# Substitutions in a nanobody against a Paenibacillus sonchi beta-propeller protein

The target is a PQQ-binding-like beta-propeller repeat protein from Paenibacillus sonchi, or possibly one domain of it.

Target sequence: MFICRGDFFQLICVDSAGKEVWTTAVEGFMSQPPIVDINSNVYTVSYKEARGRGYSYLQSFSKEGKENWRIKLEGVLTLPVLSSDGEIVLLLNNTSGWIEKTQVITVTQK

Starting binder, a 113-residue nanobody (VHH): DVQLVESGGGLVQPGGSLRLSCAASESNFSRYAMAWYRQGPGEQRELVAVILPVHLTTYADSVKGRFTISRDNAKNMVYLLMSNLRPEDTAVYYCNRNEDGPWGQGTQVTVSS

A model of the two together, with the target as the first chain:
Amino acid sequence: MFICRGDFFQLICVDSAGKEVWTTAVEGFMSQPPIVDINSNVYTVSYKEARGRGYSYLQSFSKEGKENWRIKLEGVLTLPVLSSDGEIVLLLNNTSGWIEKTQVITVTQK
Amino acid sequence: DVQLVESGGGLVQPGGSLRLSCAASESNFSRYAMAWYRQGPGEQRELVAVILPVHLTTYADSVKGRFTISRDNAKNMVYLLMSNLRPEDTAVYYCNRNEDGPWGQGTQVTVSS
Repeated sequence: MFICRGDFFQLICVDSAGKEVWTTAVEGFMSQPPIVDINSNVYTVSYKEARGRGYSYLQSFSKEGKENWRIKLEGVLTLPVLSSDGEIVLLLNNTSGWIEKTQVITVTQK
Repeated sequence: DVQLVESGGGLVQPGGSLRLSCAASESNFSRYAMAWYRQGPGEQRELVAVILPVHLTTYADSVKGRFTISRDNAKNMVYLLMSNLRPEDTAVYYCNRNEDGPWGQGTQVTVSS
């Protein structure tokens, strides 16, 4: 159906022939490749600094490129993977201290 | 006020290599994302590479596979290793902590045959 990729601040989705279907802005730098679930929702992980602090955004987009929701967390999000139940599992790395701490974050979509 | 000093530019033949350096004066350097930008003649400044605090890196498509960003947090240094240089890479290169923050003077890279 379509394939999605990130280019810094943009989420770009193309059809099977490589023709652009849509492009939308994300919050901050895309720090991970986007992932697509079975219902063609697209998820992006991005990073942005504000007032000396680093924040990550997990954003969800419909197959038409409309933003469904976003989550903002302080730190660096990595991973991400979809579970068999459609949950999004990520790692959150604390960047505000001298010793890095990593937490597992699971996002449940009702 | 953050001070950023870029160096390592020069004149190089196509296919050549250069290593750019960025010295930062900020005490909390290791907690920030750092990036390299470039501005060619008559062009707007464009993002080239980003390195996040956990050493996660991202590159513009035009330089992917040829350029490598790295950092040395003990020395407050960011580097850009440029390989297989082409005339299109000719630009003034800048490092920056924040996308909208103050800019240094940059370092000129000229690739010419």

The target's site comprises Arg5, Gly6, Asp7, Tyr47, Lys48, Glu49 and Val76 in strands, and Phe8, Phe29, Met30 and Ser31 in loops. Numbering is sequential along each chain and follows no antibody scheme. All structures and outcomes here come from computation rather than measurement.

## Asn98Leu

Asn98Leu, in CDR3, improves predicted binding over the starting design and is kept. The starting nanobody has no reliable placement on the target, whereas the mutant settles with Leu98 against the target's Phe29. A hydrophobic side chain plausibly suits that ring better than a polar amide.

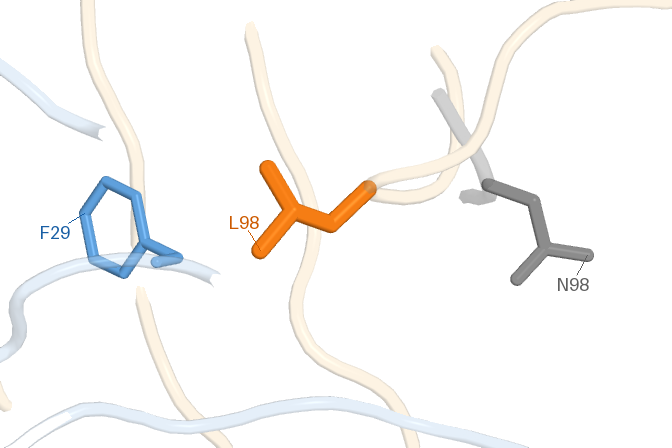
Asn98Leu, with the old binder laid onto the new pose, the old side chain gray, the new one orange and target Phe29 blue. Only one of the repeated predictions is pictured each time, with dashes for its possible hydrogen bonds; the text follows the consensus of the predictions, so the two can differ.

## Leu98Arg

Introduced into the best design so far, Leu98Arg produces a loss in predicted binding. Leucine rests on target Phe29, but with arginine no dependable pose emerges, perhaps because a charge fits poorly against a nonpolar ring. Leu98 stays.

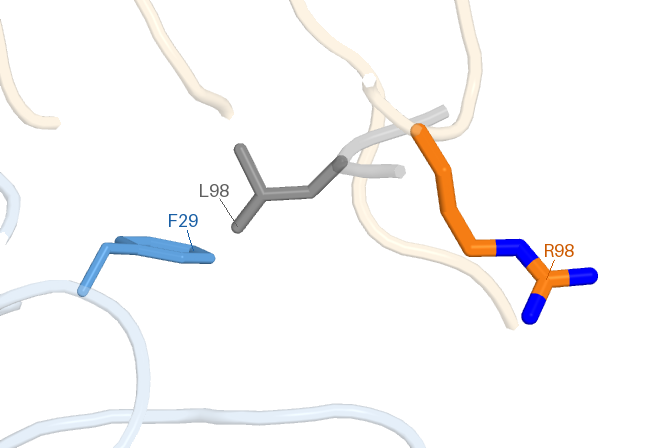
Leu98Arg beside target Phe29.

## Tyr59Arg

Carrying Tyr59Arg, the binder is predicted to bind far worse than the best design so far. Tyr59, in CDR2, only grazes target Phe8, yet the mutant cannot be placed reliably. So slight a contact does not explain the loss. Tyrosine is retained.

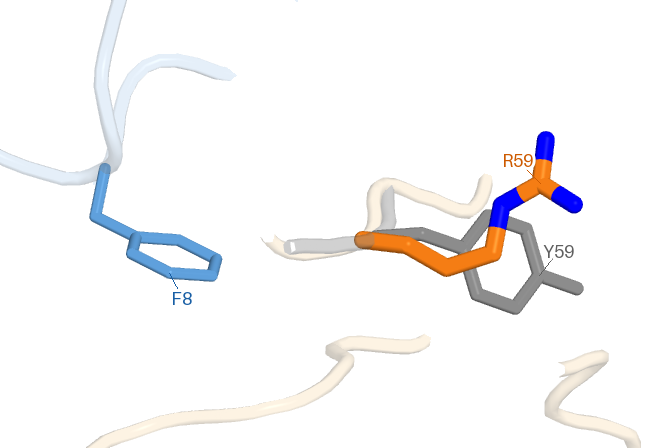
Tyr59Arg beside target Phe8.

## Val50Ala

With Val50Ala, predicted binding is about unchanged. Either side chain at this CDR2 position lies against target Phe29, and the mutant adds a contact between binder Pro53 and target Tyr47. The smaller residue seems tolerated but is not carried forward.

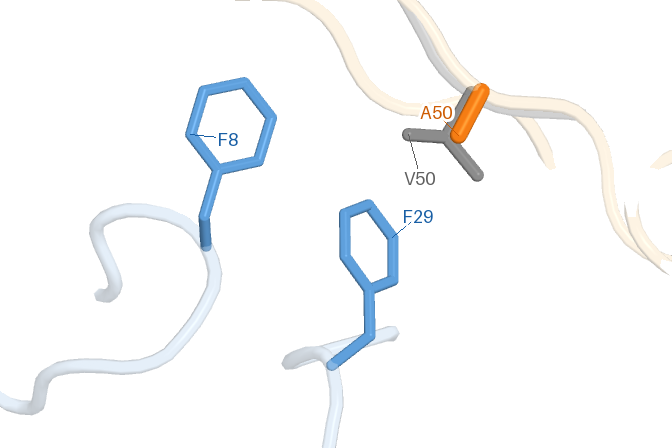
Val50Ala with target Phe8 and Phe29.

## Leu52Phe

Leu52Phe, in CDR2, produces a gain in predicted binding and is adopted. Leucine meets only Tyr47 on the target, while phenylalanine also reaches Phe29 and Ser31, suggesting that its ring bridges the target's aromatic side chains. Binder Pro53 gains target Tyr47 and Val76. Binder Val50 and Thr58 leave target Phe29, and Val50 picks up Phe8.

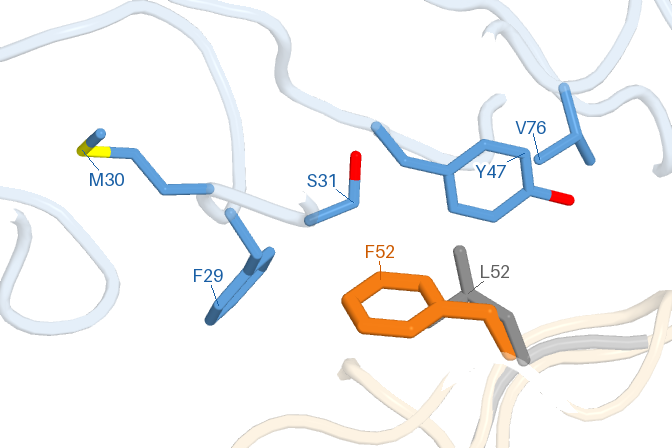
Leu52Phe among target Phe29, Met30, Ser31, Tyr47 and Val76.

## Phe52Leu/Tyr59Phe/Leu98Tyr

Carrying Phe52Leu/Tyr59Phe/Leu98Tyr, the binder is expected to bind far worse, and the set is dropped. Leu52 contacts target Phe29, Tyr47 and Val76, Phe59 still skims target Phe8, and Tyr98 reaches target Phe9 as well as Phe29. Elsewhere, binder Thr58 gains target Phe8 and Phe29, while binder Tyr32 and Leu47 lose target Glu49 and Phe29, respectively. Reversing the favorable change at 52 may contribute, but no substitution is isolated here.

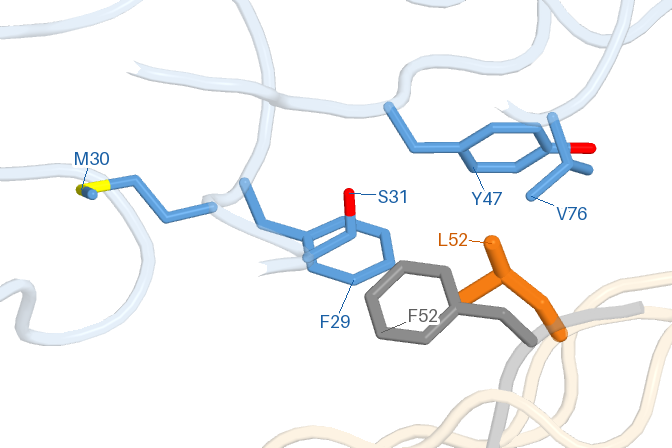
Phe52Leu among target Phe29, Met30, Ser31, Tyr47 and Val76.

## Leu98Val

Leu98Val weakens predicted binding, so leucine remains. Valine still touches target Phe29, but binder Tyr32 loses target Glu49 and Gly52, while binder Leu47 gains target Phe9. The shorter side chain may seat the nanobody less well.

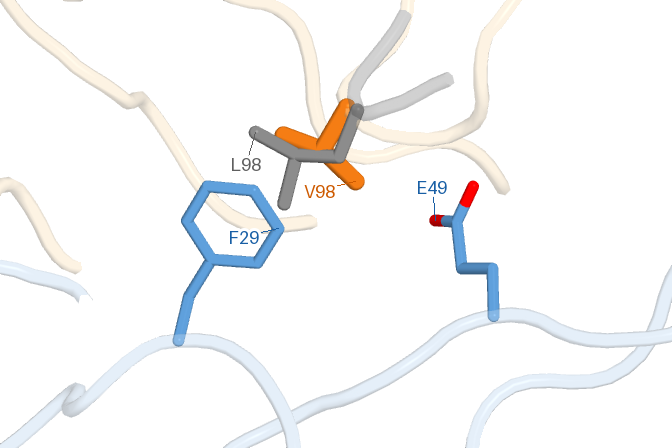
Leu98Val with target Phe29 and Glu49.

## Leu56Phe

Introduced into CDR2, Leu56Phe produces a large loss in computed binding and is discarded. Leucine sits against target Ser31 and Gln32, whereas the mutant has no well-defined pose. A rigid ring may be too bulky here.

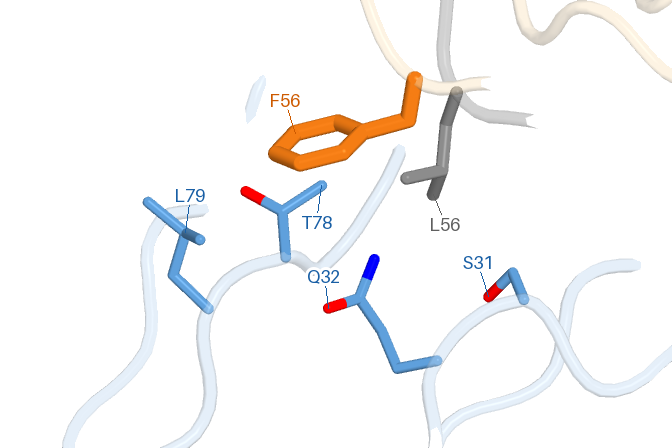
Leu56Phe with target Ser31, Gln32, Thr78 and Leu79.

## Leu56Tyr

With Leu56Tyr, the binder is predicted to bind worse than the best design so far. Tyrosine keeps target Gln32 but loses Ser31, as does binder Thr58. The penalty is milder than with phenylalanine, but again suggests that a ring fits poorly. Leu56 stays.

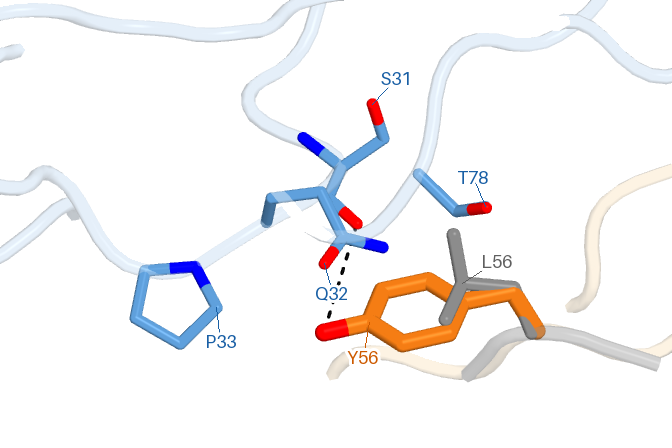
Leu56Tyr with target Ser31, Gln32, Pro33 and Thr78.

## Pro53Thr

Pro53Thr, in CDR2, improves modelled binding and is carried forward. Proline lies against target Tyr47 and Val76. Threonine instead meets target Glu49 and hydrogen-bonds to it through both backbone and side chain. Proline has neither a backbone NH nor a hydroxyl, which may explain the gain.

The pose also shifts. Binder Phe52 gains target Glu49, and binder Val54 and Leu56 gain target Tyr47. In CDR1, Tyr32 loses target Glu49 and Gly52, and Ala33 gives up its backbone hydrogen bond to Glu49.

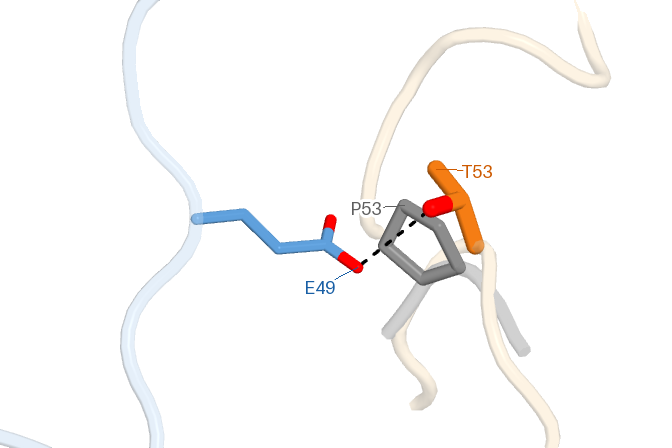
Pro53Thr beside target Glu49, with the old binder laid onto the new pose.

## Thr57Pro

Thr57Pro produces a large loss in predicted binding and is not kept. Both residues merely brush target Ser31, but their CDR2 neighbors rearrange: His55 replaces Val54 against target Tyr47 and Val76, and Leu56 loses target Ser31. Proline's constrained backbone may distort the loop.

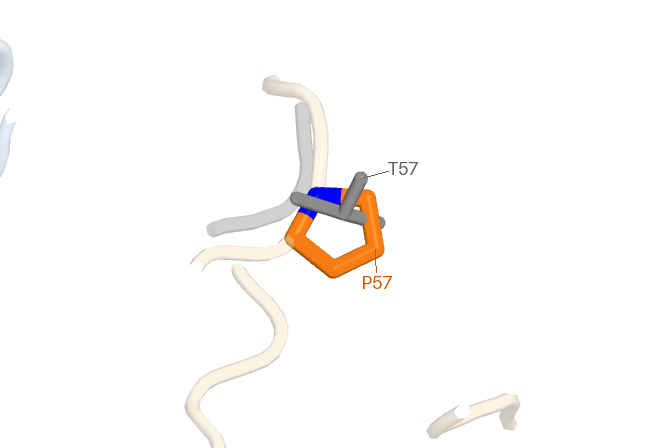
Thr57Pro, with no target residue near enough to draw.

## Tyr59His

Carrying Tyr59His, the binder is expected to bind much like the best design so far, which keeps Tyr59. Both rings make only glancing contact with target Asp7 and Phe8. These contacts do not show why histidine is tolerated when arginine is not.

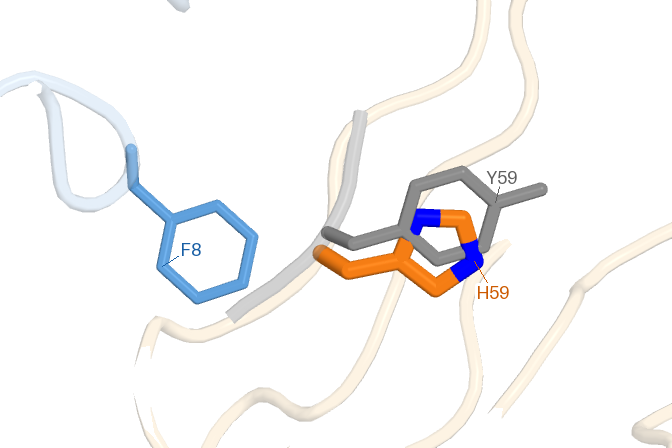
Tyr59His beside target Phe8.

## Phe52Lys

Phe52Lys greatly weakens predicted binding, so Phe52 stays. Lysine retains target Tyr47 but loses Phe29 and Glu49, despite a charge that could complement the glutamate. Binder Thr53 also loses its hydrogen bonds to Glu49, while binder Ala33 regains its own. The ring plausibly both covers the aromatic patch and positions Thr53.

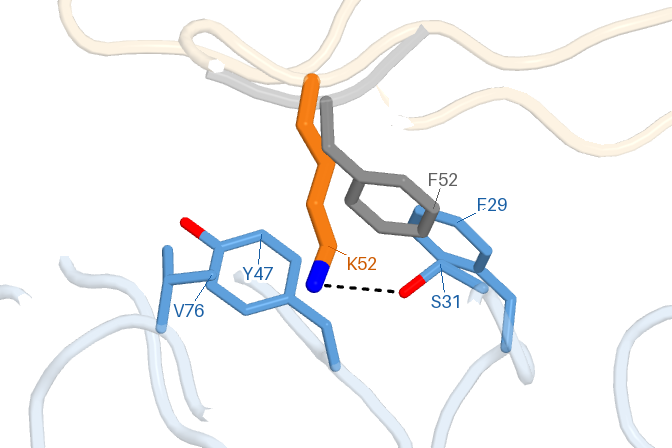
Phe52Lys with target Phe29, Ser31, Tyr47 and Val76, the old binder laid onto the new pose.

## Ala33Tyr/Leu56Met/Thr57Leu

Introduced together, Ala33Tyr/Leu56Met/Thr57Leu produce a large loss in modelled binding and are dropped. Ala33, in CDR1, scarcely reaches target Glu49, whereas Tyr33 covers target Phe29, Ser31, Tyr47 and Val76. Residue 56 trades target Ser31, Tyr47 and Val76 for Thr78, and residue 57 loses its faint contact with Ser31. The pose shifts, and binder Phe52 leaves target Phe29, Tyr47 and Glu49 for Val76. Tyr33 may compete with Phe52 for the same surface, though the substitutions' effects cannot be separated.

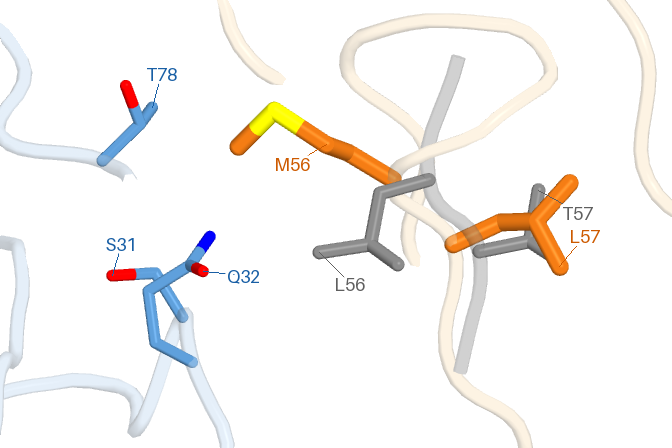
Leu56Met/Thr57Leu with target Ser31, Gln32 and Thr78, the old binder laid onto the new pose.

## His55Gly/Thr58Ser/Asp100Glu

Carrying His55Gly/Thr58Ser/Asp100Glu, the binder is predicted to bind better, and all three are kept. Positions 55 in CDR2 and 100 in CDR3 make no lasting target contact before or after. Ser58 preserves threonine's packing against target Phe8 and Phe29 and its hydrogen bond to the Met30 backbone, but loses Ser31. Binder Val50 gains target Phe8, and a close approach of like charges between binder Asp61 and target Asp7 disappears. Reduced repulsion may help, but no single substitution can be credited.

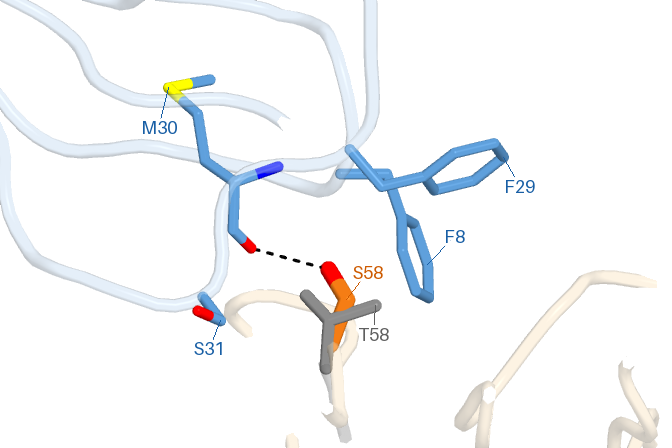
Thr58Ser with target Phe8, Phe29, Met30 and Ser31.

## Ala33Tyr/Phe52Ser/Tyr59Phe

Ala33Tyr/Phe52Ser/Tyr59Phe sharply weakens predicted binding and is discarded. Tyr33 rests on target Phe29 and Glu49, Ser52 holds none of phenylalanine's contacts, and Phe59 only grazes target Phe8. The backbones of binder Thr53 and Asp61 lose their hydrogen bonds to target Glu49 and Asp7, respectively. Removing the ring at 52 is a plausible cause, although it is not isolated.

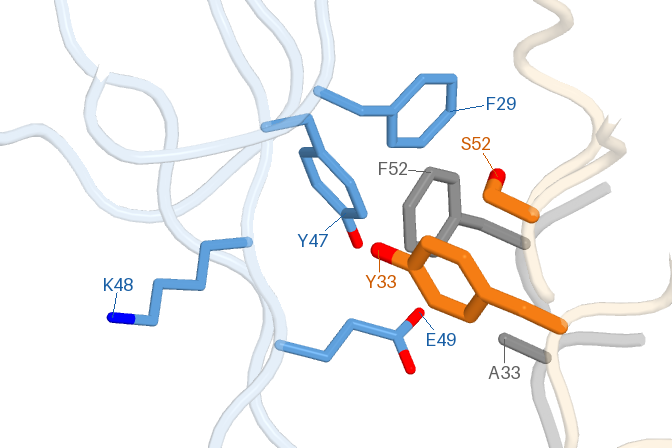
Ala33Tyr/Phe52Ser with target Phe29, Tyr47, Lys48 and Glu49.

## The resulting design

The best design overall carries Leu52Phe/Pro53Thr/His55Gly/Thr58Ser/Asn98Leu/Asp100Glu. It is predicted to bind far better than the starting nanobody, with a confidently modelled interface.

Final sequence: DVQLVESGGGLVQPGGSLRLSCAASESNFSRYAMAWYRQGPGEQRELVAVIFTVGLTSYADSVKGRFTISRDNAKNMVYLLMSNLRPEDTAVYYCNRLEEGPWGQGTQVTVSS

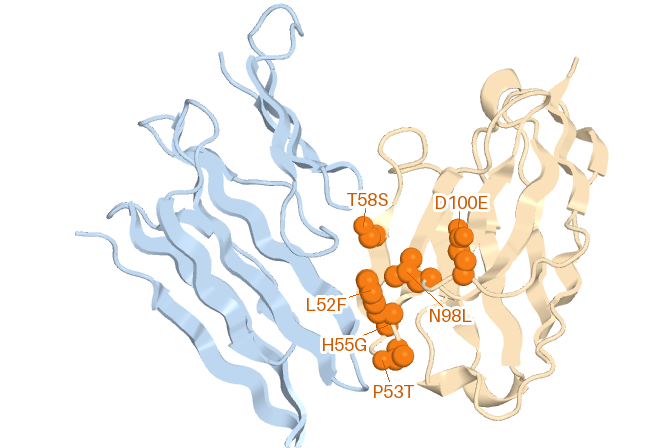
The whole final complex, with the target pale blue, the binder pale orange and side chains that differ from the start as orange spheres.

## What the target wants from a binder

The predictions favor hydrophobic cover, mostly from CDR2, over the target's Phe8, Phe29, Tyr47 and Val76. On the binder, they prefer phenylalanine at 52 to span target Phe29 and Tyr47, leucine at 98 against Phe29, and leucine at 56 against Ser31, Tyr47 and Val76. The binder's Leu47, Val50, Val54 and Ala60 complete this surface.

They also favor small hydroxyl-bearing residues: Thr53 hydrogen-bonds to target Glu49, and serine or threonine at 58 to the target's Met30 backbone. In the framework, Asp61 forms a salt bridge with target Arg5 and a backbone hydrogen bond to target Asp7, while Lys64 hydrogen-bonds to the backbone of target Gly6. Neither framework position is tested by substitution.

The predictions argue against lysine at binder position 52, arginine at 59 or 98, valine or asparagine at 98, aromatic rings at 56, and proline at 53 or 57. Tyrosine at 33 fares poorly too, but appears only alongside other substitutions. Alanine at 50 and histidine at 59 are tolerated without clear benefit.